The target is a bacterial dephospho-CoA kinase, or possibly one domain of it. The site is a patch of aromatic side chains ringed by charged ones, spread over a strand and the neighbouring helices and loops.

Target sequence: MVKWENYREKLEYLKKCFEEKECLSADVEVRLLLPGDEGFQLDRNVPYLLVRYYLDGDNYRERKIELFEYYLDKDIKELMSFLTALVKEFIAEVEQTEYGGG

The starting design is a helical minibinder of 91 residues: GPSPEEKARRIRRFAERFRRFLEAAERGETSEELEEDIDAAAKAVPDDNVEKIFLLFRLMQDIRQALEAGEREDLARLIEKARTILRRLEQ

Co-folded model of the target and the binder:
């Protein structure tokens, strides 16, 4: 089943957007991964955002945010706003856990 | 556009599908079929509910992950959060 391939153009655009995302700090990496990409880690054939917060060196915390068809069907500005909020939520969680509520 | 009655019916249909997923999760079960049924029903829901539906899809992922990790307290909390959002959606 290749449902995600119907959204390839939109997914490639999102991938570029997160590469250029200015709201990310130097400690945060966001990558959009498609089934078949190097480093793809899900057991399901669904695209996802891989969000990594680097604590020091190669020590990091990560979260995978799956991109459901419902998300991909929505207006790109609404989707970007929602995904950015989820990334920021993860960042806040890591900072609270690792740096004492900060 | 659709009447208020038709909008409410579409929302109830989506919520019914999502509740089936939640009930299955309480039994320790998930399936791609249930998630696909939810996705299909979500497409008919009026666009003024997008934020709640986005959050419900996020919760669906979190619930699946909690089941796979065997985290019972997290699972119960996530299910209750989803039920709360479903009730608000149906208001």
């Amino acid at each position: 089943m290749v449902k995600w391939e119907n959204y390839r153009e939109k997914l490639e655009y999102l991938k570029k957007c997160f590469e250029e995302k200015e709201c990310l700090s130097a400690d945060v990496e966001v990558r959009l991964l498609l089934p078949g990409d190097e480093g793809f880690q899900l057991d399901r054939n669904v695209p996802y955002l891989l969000v990594r917060y680097y604590l020091d060196g190669d020590n990091y915390r990560e979260r995978k945010i799956e991109l459901f068809e419902y998300y991909l069907d929505k207006d790109i500005k609404e989707l970007m706003s929602f995904l950015t909020a989820l990334v920021k939520e993860f960042i806040a969680e890591v900072e609270q856990t690792e740096y004492g509520g900060g | 556009g659709p009447s208020p009655e038709e909008k409410a019916r579409r929302i109830r249909r989506f919520a019914e599908r999502f509740r089936r997923f939640l009930e299955a999760a309480e039994r320790g079960e998930t399936s791609e079929e249930l998630e696909e049924d939810i996705d299909a029903a979500a497409k008919a829901v009026p666009d003024d509910n997008v934020e709640k539906i986005f959050l419900l899809f996020r919760l669906m992922q979190d619930i699946r992950q909690a089941l796979e990790a065997g985290e019972r307290e997290d699972l119960a909390r996530l299910i209750e959060k989803a039920r709360t959002i479903l009730r608000r959606l149906e208001q």

Every structure here is a computed model of the two proteins together, and every outcome is a prediction, not a measurement.

Target residues F68, Y70, Y71 and F82 form the middle of the site, with R44, R63, K74 and several glutamates around them. The binder lays helix 3 across this patch, with helix 2 alongside. Each round makes a few substitutions in the best binder so far, called the reference.

What happens with E35->P in helix 2 and Q61->F in helix 3? Predicted affinity is much lower. Proline gives up a salt bridge to target R44 and may also distort its helix. Q61 hydrogen-bonds to the backbone of target K64 and E66, whereas phenylalanine rests against target R63 and I65 and has no polar group to make such bonds. Either loss could matter, and the starting design stays the reference.

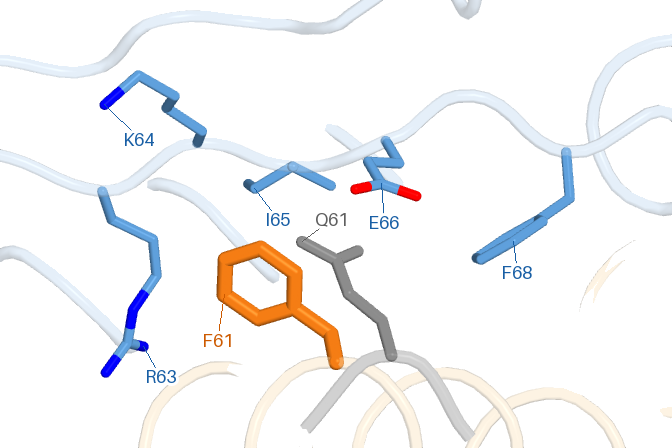
Q61->F near target R63, K64, I65, E66 and F68, with the old side chain gray, the new one orange and target residues blue. Here and below, any dashes link polar atoms that lie close in one sampled model; a bond that most other predictions lack is treated as absent in the text.

How does helix 3 respond to V50->S, I53->L and F57->L? The modelled interface improves, and this becomes the reference. Position 50 trades packing against target K74 for a hydrogen bond to target E78. The leucines keep their predecessors' partners: target Y70 for position 53, and target F68, Y70 and Y71 for position 57. Serine may suit the charged rim, or leucine may fit better among the rings, but their effects cannot be separated.

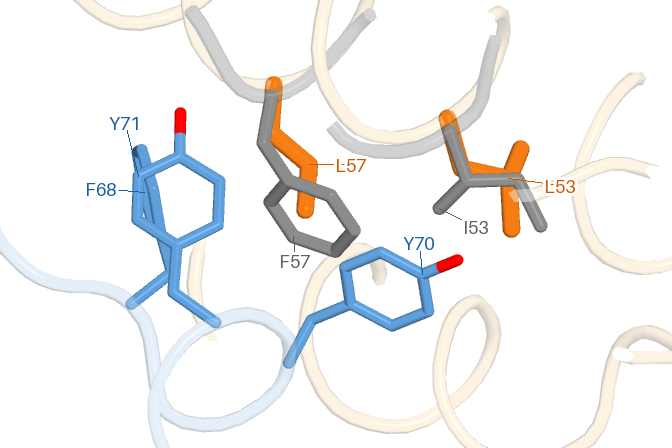
F57->L and I53->L beside target F68, Y70 and Y71.

What about F54->M and R58->A, on the same helix? The pair is predicted to strengthen binding and is carried forward. Flexible methionine touches target Y70, Y71, K74 and F82, just as phenylalanine does. Alanine keeps the backbone hydrogen bond to target Y71 and sacrifices a salt bridge to target E89, but it removes a positive charge near target R63, which now pairs with binder D62. Less crowding or less repulsion may explain the gain.

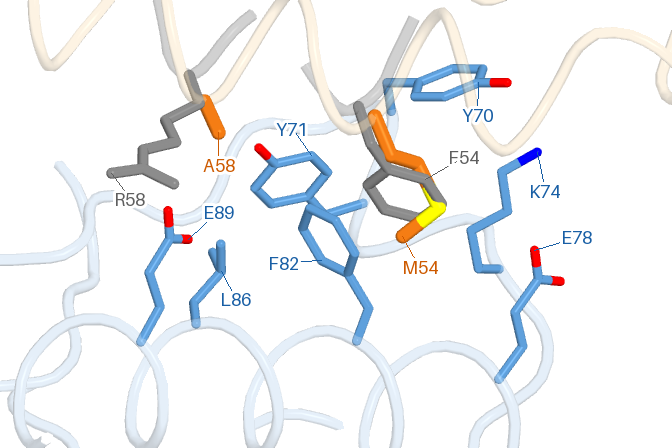
F54->M and R58->A among target Y70, Y71, K74, F82, L86 and E89.

Where do D39->H and L57->A lead? The variant scores far below the reference. In helix 2, histidine still touches target F68 but loses the aspartate's hydrogen bonds to the backbone of target E69 and Y70. Alanine at 57 reaches only target Y71, letting go of F68 and Y70, which probably leaves a hollow in the middle of the interface.

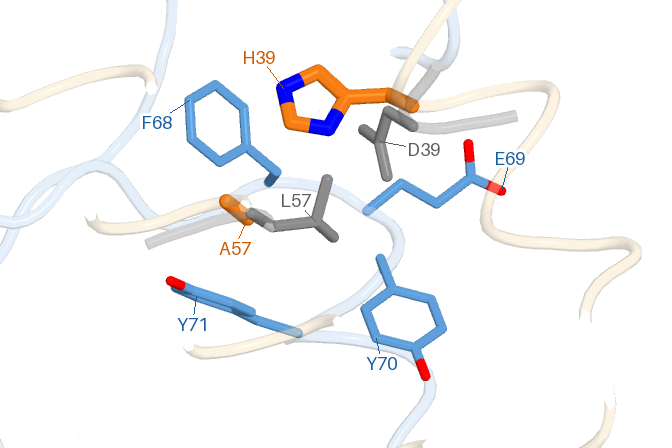
L57->A and D39->H with target F68, E69, Y70 and Y71.

What comes of K43->Y with M54->A? The pair is predicted to be severely damaging. In the reference, binder K43 on helix 2 forms salt bridges with target E69 and D73, while binder M54 spans the aromatic patch. Removing both the charge and the bulk plausibly undermines docking, but the variant cannot be placed reliably on the target, so its new contacts are unknown.

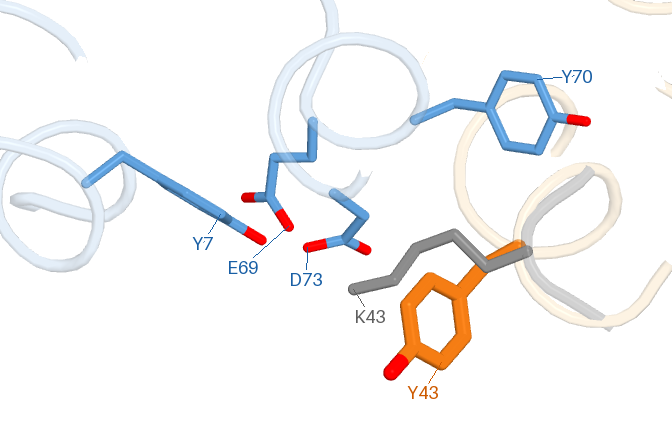
K43->Y near target Y7, E69, Y70 and D73, with the variant overlaid on the reference pose.

How do D39->F and K81->H fare? Predicted affinity is lower. Phenylalanine meets target F68 without the aspartate's hydrogen bonds, and binder K43 loses touch with target Y70 and D73. Position 81, in helix 4, has no consistent target contact before or after, so position 39 is the likelier cause.

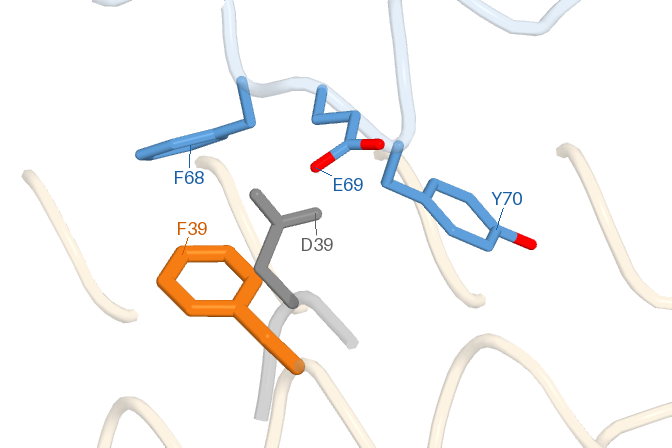
D39->F next to target F68, E69 and Y70.

And if D39->L comes with D62->R? This combination is predicted to be advantageous and becomes the reference. Leucine also contacts target F68 and forgoes the hydrogen bonds, so those bonds appear dispensable. On helix 3, position 62 exchanges its salt bridge with target R63 for bridges to target E89 and E93. Reaching this acidic pair may outweigh putting arginine near target R63, though leucine could share the credit.

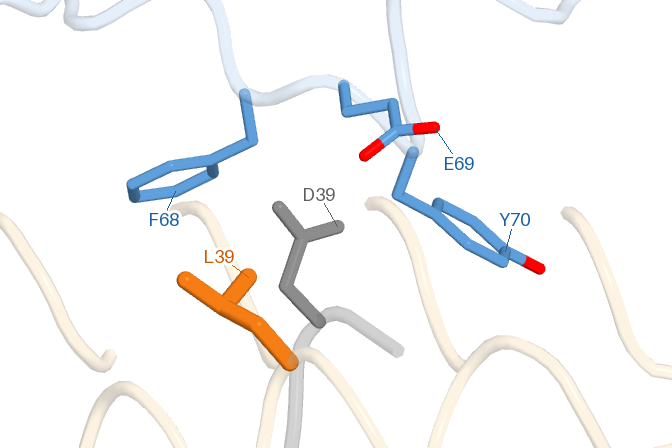
D39->L alongside target F68, E69 and Y70.

What is the effect of L39->N and Q65->E? The modelled interface deteriorates. Asparagine stays against target F68 but offers the ring a more polar partner. Farther along helix 3, binder Q65 hydrogen-bonds to the backbone of target K64. Glutamate loses that bond and brings a negative charge close to target E66, so both substitutions have a plausible cost.

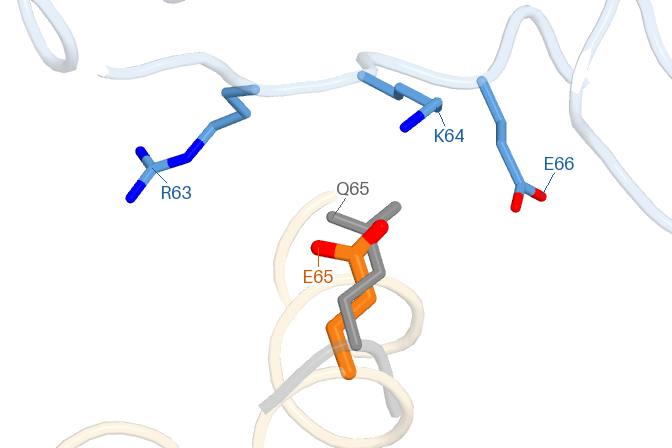
Q65->E near target R63, K64 and E66.

How does the trio E35->D, L55->H and R62->Y compare? It scores below the reference. The shorter aspartate loses a marginal contact with target R44, while histidine replaces a light touch on target F82 with a hydrogen bond to target E89. Tyrosine lies against target R63 but cannot form the salt bridges to target E89 and E93, which may be the main loss.

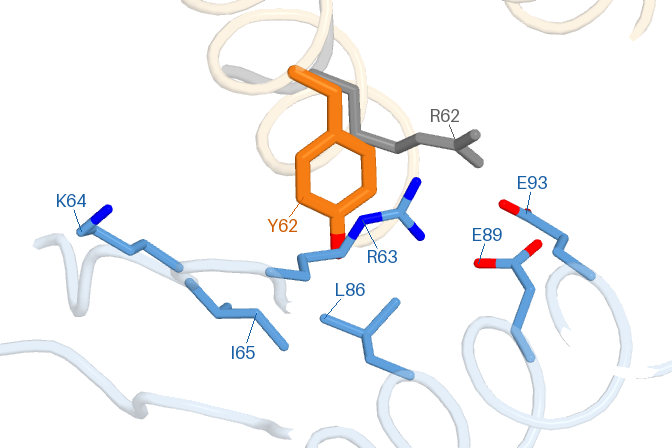
R62->Y with target R63, K64, I65, L86, E89 and E93.

What do L53->I, L55->I and L57->V do to helix 3? They are predicted to be tolerated, with little change either way, and the reference is kept. Position 53 still meets target Y70, position 55 still grazes target F82, and valine at 57 retains target F68, Y70 and Y71. The patch seems to accept several branched hydrophobic shapes, provided they reach the same rings.

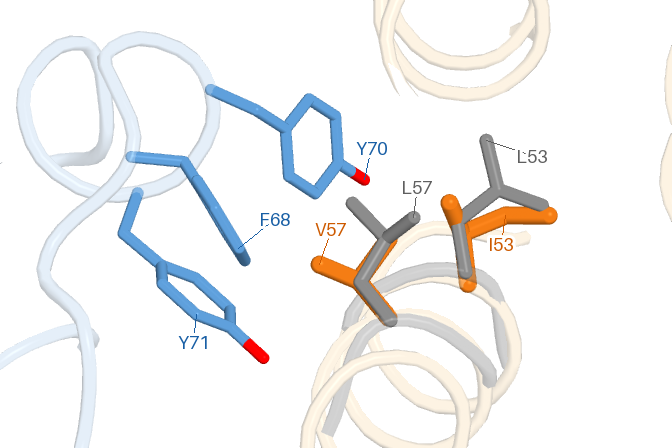
L57->V and L53->I against target F68, Y70 and Y71.

What follows from Q61->R and R62->M? Together they are predicted to weaken binding. Arginine at 61 gains a salt bridge to target E66, but loses glutamine's hydrogen bond to that residue's backbone and sits near the positive target R44. Methionine at 62 only brushes target R63, leaving the bridges to target E89 and E93 broken. The new charge pair apparently does not make up for these losses.

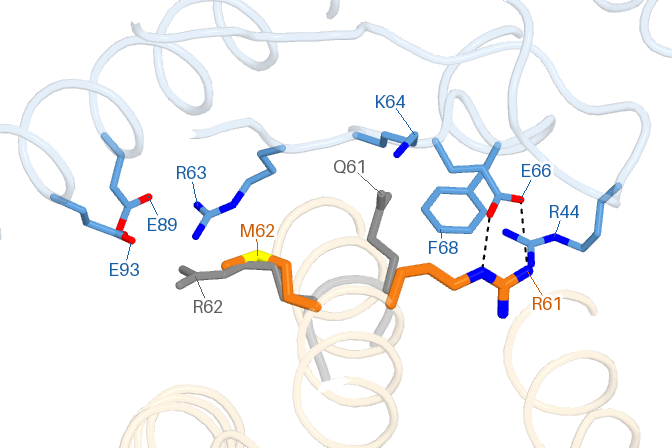
Q61->R and R62->M among target R44, R63, E66, F68, E89 and E93.

Where do E35->V, M54->A and A58->V leave the design? Its predicted affinity is lower. Position 35 loses only a faint contact with target R44, and valine at 58 adds target F82 to its existing contact with L86. Alanine at 54 keeps the backbone hydrogen bond and touches target F82, but no longer packs against target Y70, Y71 or K74. That missing coverage is the most likely explanation.

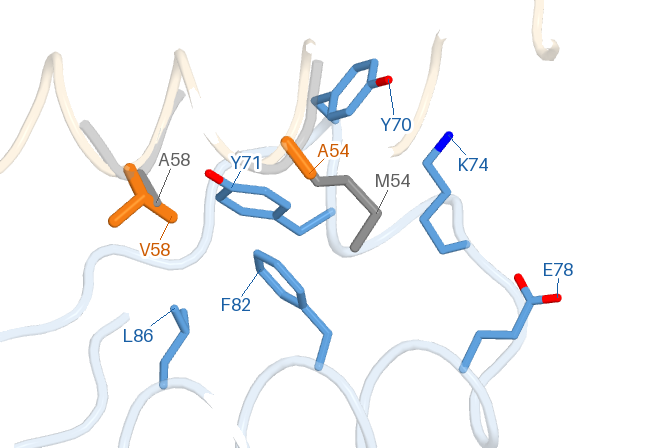
M54->A and A58->V beside target Y70, Y71, K74, F82 and L86.

Do E32->K, L57->I and A58->T shift the balance? The variant scores about level with the reference and is not adopted. Lysine, on helix 2, pairs with target D43 but approaches the like-charged target R44, effects that may cancel. Isoleucine keeps leucine's aromatic partners. Threonine stays against target L86 and adds a hydrogen bond to target Y71, while binder M54 loses its backbone bond to that tyrosine.

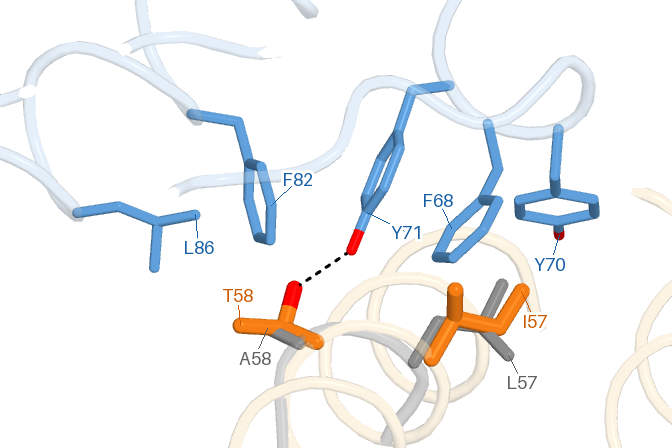
L57->I and A58->T with target F68, Y70, Y71, F82 and L86.

What about L39->P together with M60->I? The modelled interface deteriorates sharply. Both binder positions contact target F68 in the reference, and proline still does, but isoleucine has no lasting target contact. Proline also lacks the backbone NH that a helix uses for hydrogen bonding, so strain in helix 2 may compound the lost packing.

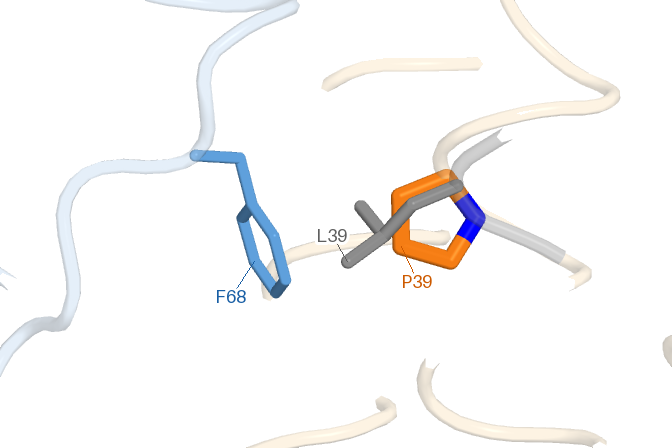
L39->P next to target F68.

How does the site take M54->R and L57->F? The pair is predicted to weaken binding greatly. Arginine keeps methionine's aromatic partners and adds a salt bridge to target E78, though it lies near target K74, which loses its hydrogen bond to binder S50. Phenylalanine touches the same rings as leucine. The contacts alone do not explain so large a drop; partly burying a charge while adding bulk next to it is one possibility.

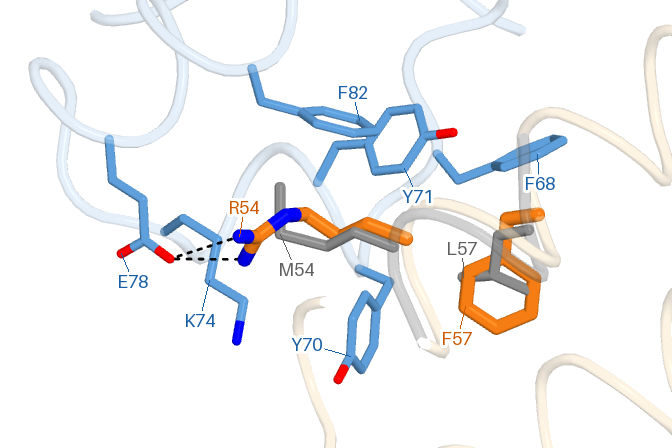
M54->R and L57->F among target F68, Y70, Y71, K74, E78 and F82.

What changes with E32->Y and K81->M? Predicted affinity is essentially unchanged, and the reference stands. Tyrosine makes fuller contact with target R44 than glutamate does, and binder E36 gains a salt bridge to that arginine. Methionine drops the bridge that binder K81 makes to target E89 in this reference. These peripheral contacts may be minor, or may offset each other.

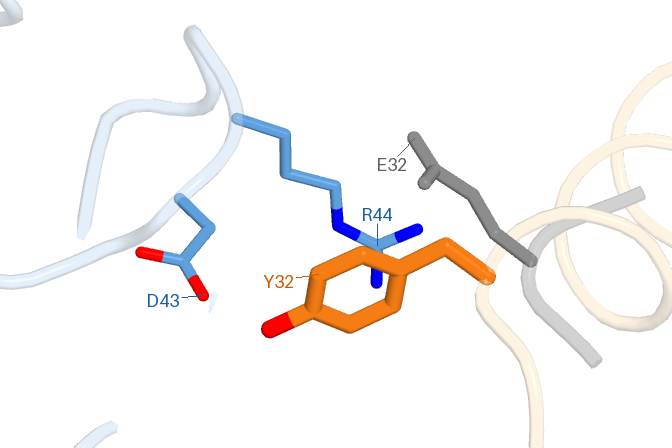
E32->Y near target D43 and R44.

The best design overall comes from round seven and carries D39->L, V50->S, I53->L, F54->M, F57->L, R58->A and D62->R. It scores far above the starting design, and its interface is modelled with confidence.

Final sequence: GPSPEEKARRIRRFAERFRRFLEAAERGETSEELEEDILAAAKAVPDDNSEKLMLLLALMQRIRQALEAGEREDLARLIEKARTILRRLEQ

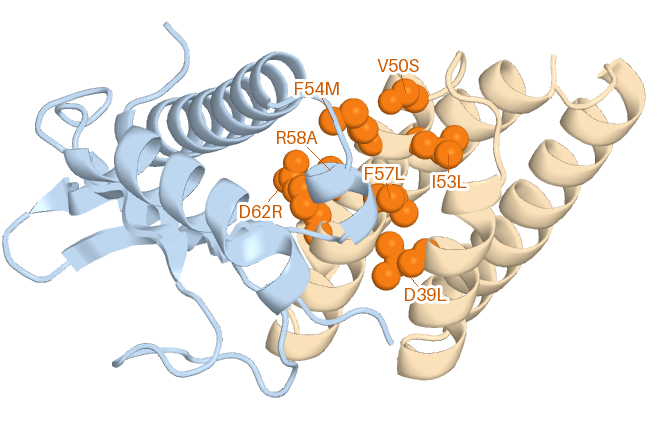
The final complex, with the target pale blue, the binder pale orange and side chains that differ from the start as orange spheres.

Because the substitutions come in groups, the preferences of single positions are inferences. Above all, the predictions favor a face of medium-sized hydrophobic side chains over target F68, Y70, Y71 and F82. On the binder, that means methionine at 54, leucine or isoleucine at 53, and leucine, isoleucine or valine at 57, with L39 and M60 covering target F68. A small residue, alanine or threonine, suits position 58.

Around this core, the favored polar groups each have a specific partner. Binder Q61 and Q65 hydrogen-bond to the backbone of the target strand, binder S50 bonds to target K74, and binder R62 reaches target E89 and E93. Binder K43 and R64 retain salt bridges to target E69 and E66, respectively, while positions 32 and 81 appear more permissive.

The predictions disfavor designs that shrink binder position 54 or 57 to alanine, crowd the aromatic patch with charge and bulk, put proline in helix 2, or give up the glutamines' backbone bonds or the arginine at 62.